Mutating a minibinder against the toxin RelE

A phenylalanine on a strand near the target's N terminus was the landmark of this site. The starting binder hydrogen-bonded to its backbone and also packed against it. The target was the addiction module toxin RelE from an unclassified Candidatus Peregrinibacteria, possibly just one domain of it, and the binder was 66 residues long.

Target sequence: MVIFKFTKYAKRQFLKFENDIQLRITDKLKYLKSHPDIFSILVLMKDSRFTTHRLRVGSYRLILRLNVHKKNYIEFIVVKAGDRREVYK

Starting binder: MSDEEILREAFRNGDIDVPDGDSPEVSEARARYLRAKREGDKRAANAAMREVIDAAFIPDPNAHLQ

Predicted starting complex, target first:
């Protein structure tokens, strides 16, 4: 089971995106929840202590923390989200 | 806010939402959005997407306990 949880901060960012971007992001998260190897899709962030992965959706990024990794349970926290030019600042 | 601060605040306050993108309510709202987009009805498309979002994010039931 794969779960994506949103911080209040990330949710506020997400709510400001254009509707078609919002749809694409939710569709991508649904796709990942059914994917046999989500780690082949997510990009590892090597130089961050608190965030571990990122998800690319067009020009947008979801910055993730792998919070729980157990045999039958994977939980990511969406820490923040935004256009690739802004989200790393 | 730094990533550390965002995470600490979220866990301290319990301000974390869990998306439920698989519910029938979300699926129906998504279908209405796609139909409105196909028909060029921007107002209906915007309204339907708000329904998708409202149905897809389930607030932490313990948020009021913080």

All structures here were modelled, and every verdict on binding is a prediction drawn from those models, with nothing measured. Each variant carried one binder mutation and was compared with the baseline, meaning the best design up to that point.

1. A10->K, in the binder's first helix, underperformed in silico. The alanine had rested against target T7, whereas with lysine the complex could not be placed reliably, so there were no new contacts to interpret. A long, charged side chain may simply not have fitted where a methyl group did. The starting design remained the baseline.

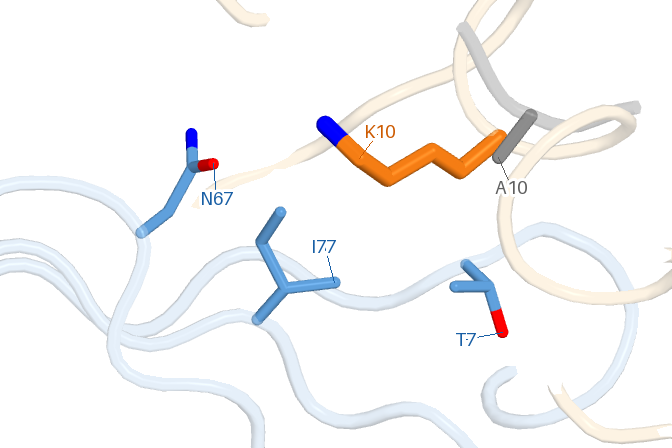
A10->K near target T7, N67 and I77, with the old side chain in gray, the new one in orange and target residues in blue. Throughout, dashed lines are the polar contacts of just the one model drawn; only those that persist from model to model count as bonds in the text.

2. G21->L, in the loop after the binder's first strand, was predicted to bind much more tightly. Glycine had only grazed target K30, while leucine lay against T26, L29 and K30 on a target helix. It probably covered nonpolar surface that glycine had left unused, since even threonine and lysine offer carbon atoms to pack against. Binder P19 lost its contact with target F4, but this variant became the baseline.

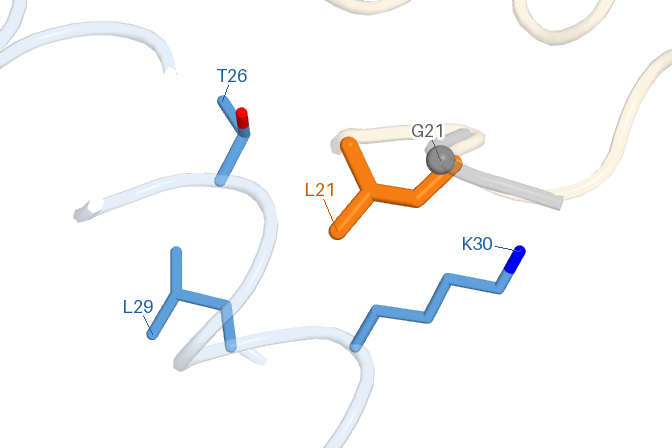
G21->L with target T26, L29 and K30.

3. F11->L, in the first helix, scored below the baseline. The phenylalanine ring had leaned on target I77, which the smaller leucine hardly reached, suggesting that hydrophobicity was not enough without the size. Contacts from binder M1 to target Y9 and from binder Q66 to target N67 also disappeared. Phenylalanine was kept.

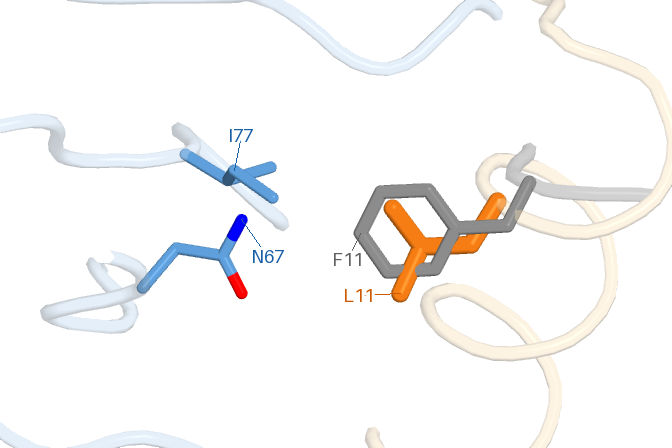
F11->L with target N67 and I77.

4. R43->D, in the third helix, made no real difference in silico. Neither the arginine nor the aspartate had a consistent contact with the target, which likely explains why a full charge reversal went unnoticed. The baseline stayed as it was.

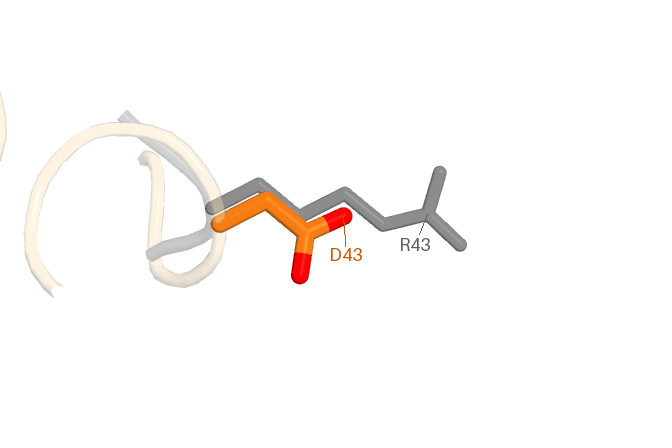
R43->D, with no target residue near enough to be drawn.

5. With R30->H, in the second helix, the modelled interaction got much weaker. Arginine had lain along target L23 and formed a salt bridge with target D27. Histidine, which is shorter and mostly neutral, managed only a hydrogen bond to D27. The salt bridge between binder D22 and target K30 went too, as did the M1 and Q66 contacts of the binder, so the damage seemed to spread beyond the mutated position. The mutation was dropped.

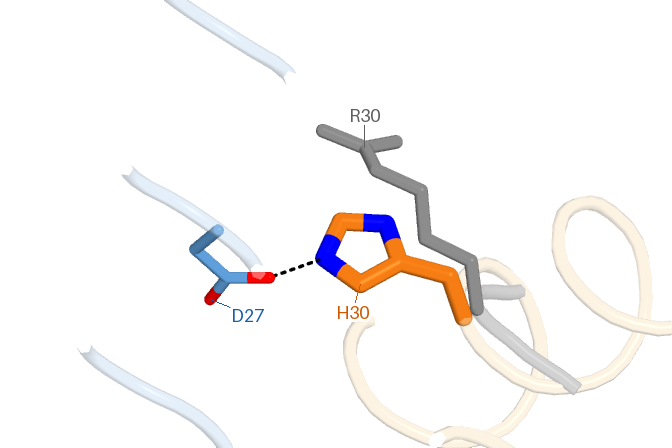
R30->H with target D27, the old binder laid onto the new pose.

6. P19->L, in the first strand, outperformed the baseline in silico. Proline had been packing against target F6 alone. Leucine kept that contact, added target F4 and L29, and made a backbone-to-backbone hydrogen bond with F4. Proline has no amide hydrogen to donate, so replacing it plausibly extended the strand pairing while also filling a hydrophobic patch. Binder L21 gained a backbone hydrogen bond with target K30 as well. This variant, carrying both leucines, became the baseline.

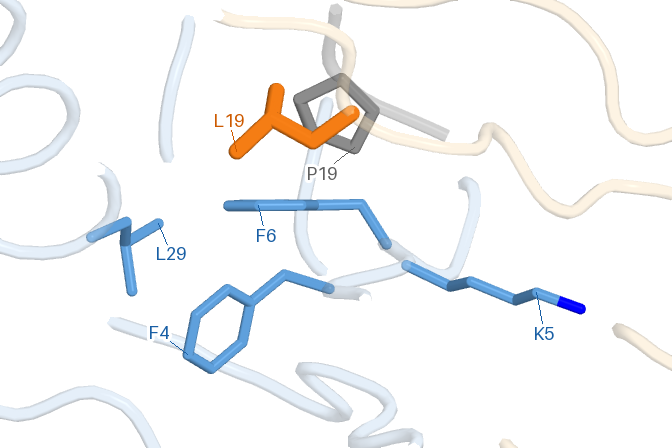
P19->L with target F4, K5, F6 and L29.

7. R30->Y, in the second helix, was predicted to be harmful. Tyrosine touched target D27 and hydrogen-bonded to it, but gave up arginine's salt bridge and its packing against target L23. Binder D22, Y33 and M49 lost contacts with target K30, N19 and Q22, respectively, while binder D60 picked up target K5. Taken with the histidine variant, this suggested that a hydrogen bond could not stand in for a long, positively charged side chain. Arginine stayed.

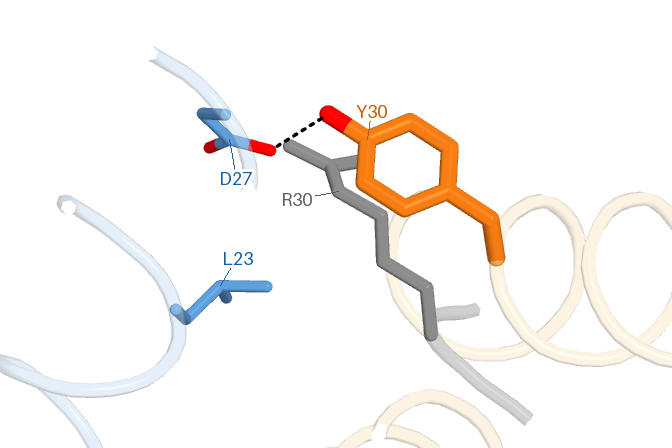
R30->Y with target L23 and D27.

8. I6->V, in the first helix, scored level with the baseline. Valine is also branched and only one carbon smaller, and it met the same target residues, T7, Y9 and V79. Binder M1 gained a backbone hydrogen bond with target K80, to no evident benefit. The mutation was not carried forward.

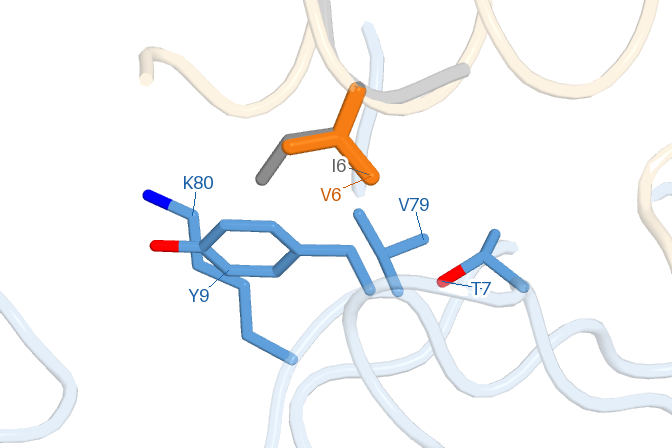
I6->V with target T7, Y9, V79 and K80.

9. I6->F, at the same helical position, was predicted to bind more weakly. Phenylalanine held none of isoleucine's contacts with target T7, Y9 and V79. Nearby, binder M1 left target Y9, D3 lost its hydrogen bond to target T51, and L7 left target R65, although binder D3 and I16 newly touched target V79 and T7. Since valine had been tolerated, the ring was probably too bulky or the wrong shape for this spot. Isoleucine was retained.

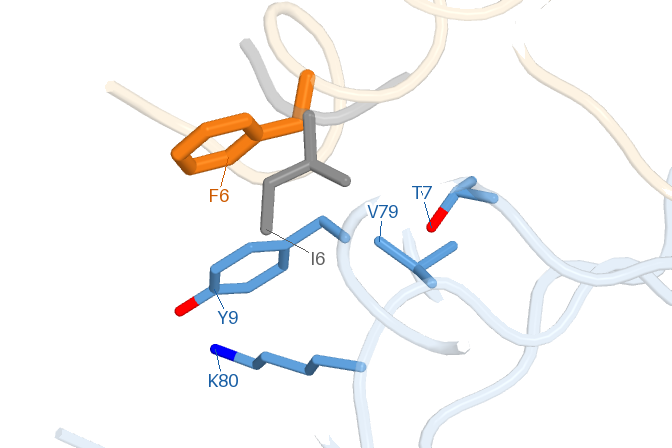
I6->F with target T7, Y9, V79 and K80.

10. N46->H, in the third helix, was predicted to be harmless, though no help. The asparagine had hydrogen-bonded to target N19 in the starting design, but in the current baseline it only brushed that residue. Histidine did the same, so there seemed to be little to lose. The baseline did not change.

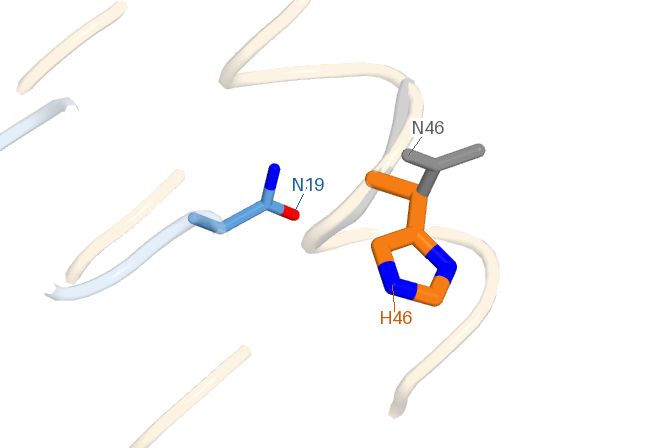
N46->H with target N19.

11. F57->M, in the second strand, left the modelled interaction about as strong as before. Methionine took over the ring's contacts with target F6, K11 and F14, which suggested that a large, flexible nonpolar side chain could do the job without being aromatic. The backbone hydrogen bond between binder L21 and target K30 vanished at no clear cost. Phenylalanine remained in place.

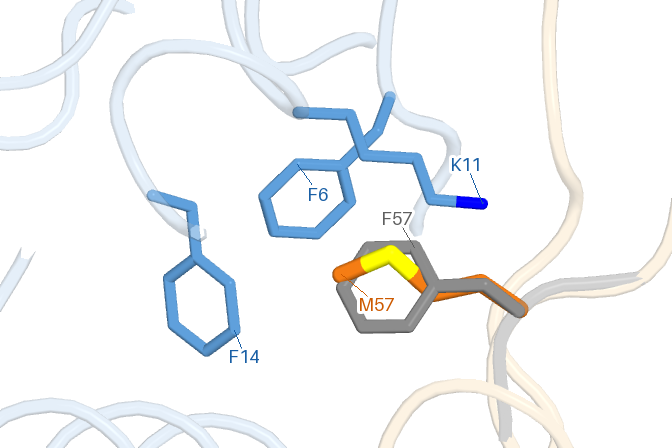
F57->M with target F6, K11 and F14.

12. V18->I, in the first strand, scored neither above nor below the baseline. Both side chains lay against target K5, and both are branched in the way that suits a strand. The extra carbon found no new partner, and valine was kept.

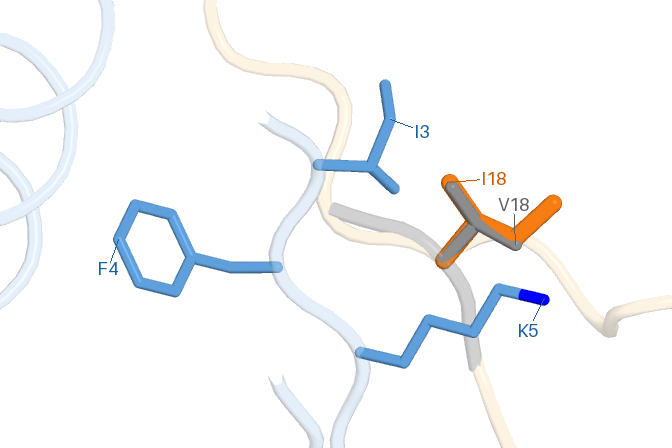
V18->I with target I3, F4 and K5.

13. N46->T, in the third helix, performed on a par with the baseline in silico. Threonine made only glancing contact with target N19, just as asparagine and histidine had. The position appeared indifferent among these polar side chains, and the mutation was not adopted.

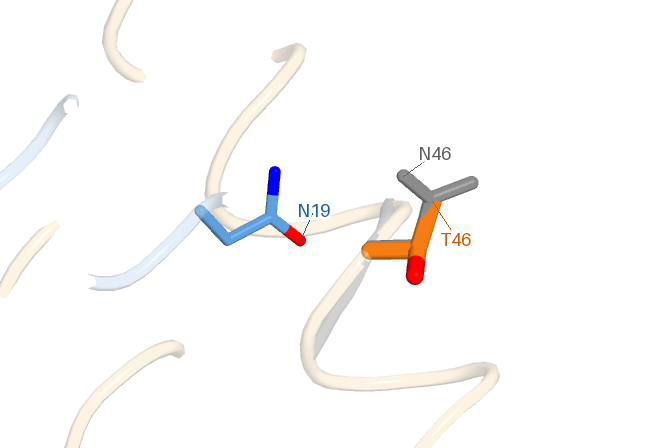
N46->T with target N19.

14. For K37->R, in the second helix, predicted binding was essentially unchanged. Lysine had no lasting contact with the target, while arginine formed a salt bridge with target D20. The contacts did not explain why this brought no gain, though salt bridges exposed to water often contribute little. Lysine stayed.

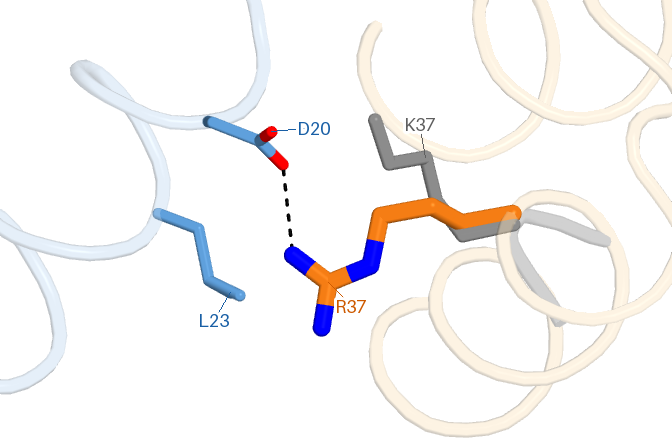
K37->R with target D20 and L23.

15. E4->R, in the first helix, was predicted to be neutral. Glutamate and arginine both rested against target F50. As their charges are opposite, the contact probably depended on the carbon stretch that the two side chains share. The baseline was left alone.

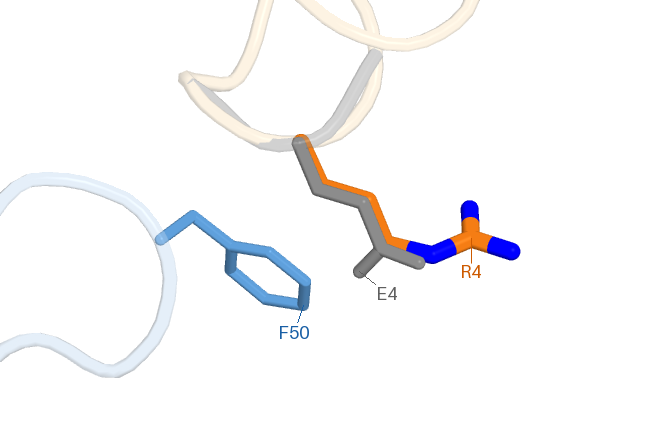
E4->R with target F50.

16. D15->Y, in the loop before the first strand, matched the baseline in silico. Like aspartate, tyrosine touched target K8 and shared a backbone-to-backbone hydrogen bond with it. That bond uses no side-chain atoms, which may be why such a different residue was tolerated. The mutation was not kept.

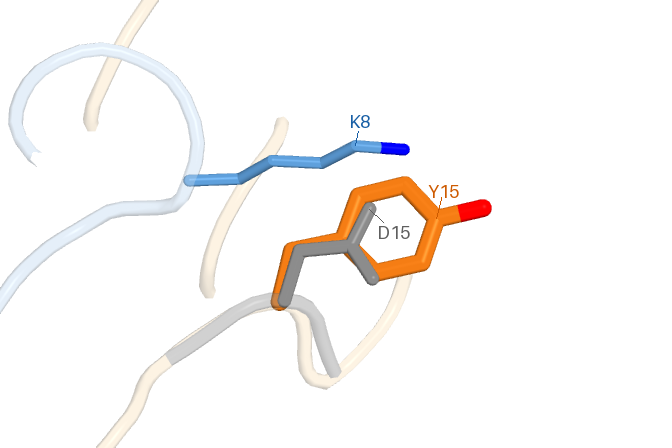
D15->Y with target K8.

The best design overall was variant 6, which combined G21->L and P19->L. It was predicted to bind much more tightly than the starting design, and its interface was modelled with confidence.

Final binder: MSDEEILREAFRNGDIDVLDLDSPEVSEARARYLRAKREGDKRAANAAMREVIDAAFIPDPNAHLQ

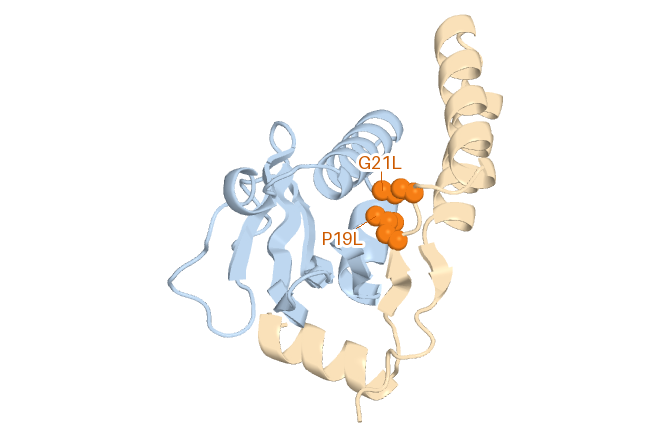
The final complex, with the target in pale blue, the binder in pale orange and the side chains that differ from the start as orange spheres.

What the predictions favored against this target was, above all, nonpolar coverage of the patch formed by target F4, F6, T26, L29 and K30. Leucine at binder position 21 gave the largest gain, and leucine at 19 added to it while pairing its backbone with target F4. Glycine and proline left those opportunities unused. On the target helix, L23 and D27 were best served by arginine at binder position 30, with its length and positive charge. Both histidine and tyrosine were predicted to weaken binding there.

Along the binder's first helix, size seemed to matter. The predictions favored isoleucine or valine over phenylalanine at position 6, facing target T7, Y9 and V79. They also favored alanine over lysine at 10, facing target T7, and phenylalanine over leucine at 11, facing target I77. At 57, either phenylalanine or methionine covered target F6, K11 and F14.

Binder positions 4, 15, 18, 37, 43 and 46 tolerated the mutations tried but gained nothing from them. Binder D3, L7, D17, Y33, M49 and I53 also contacted the target but were never varied, so their preferences remained unknown. The changes to avoid, on these predictions, were adding bulk at binder 6 or 10, shrinking 11, and giving up the salt bridge from 30 to target D27.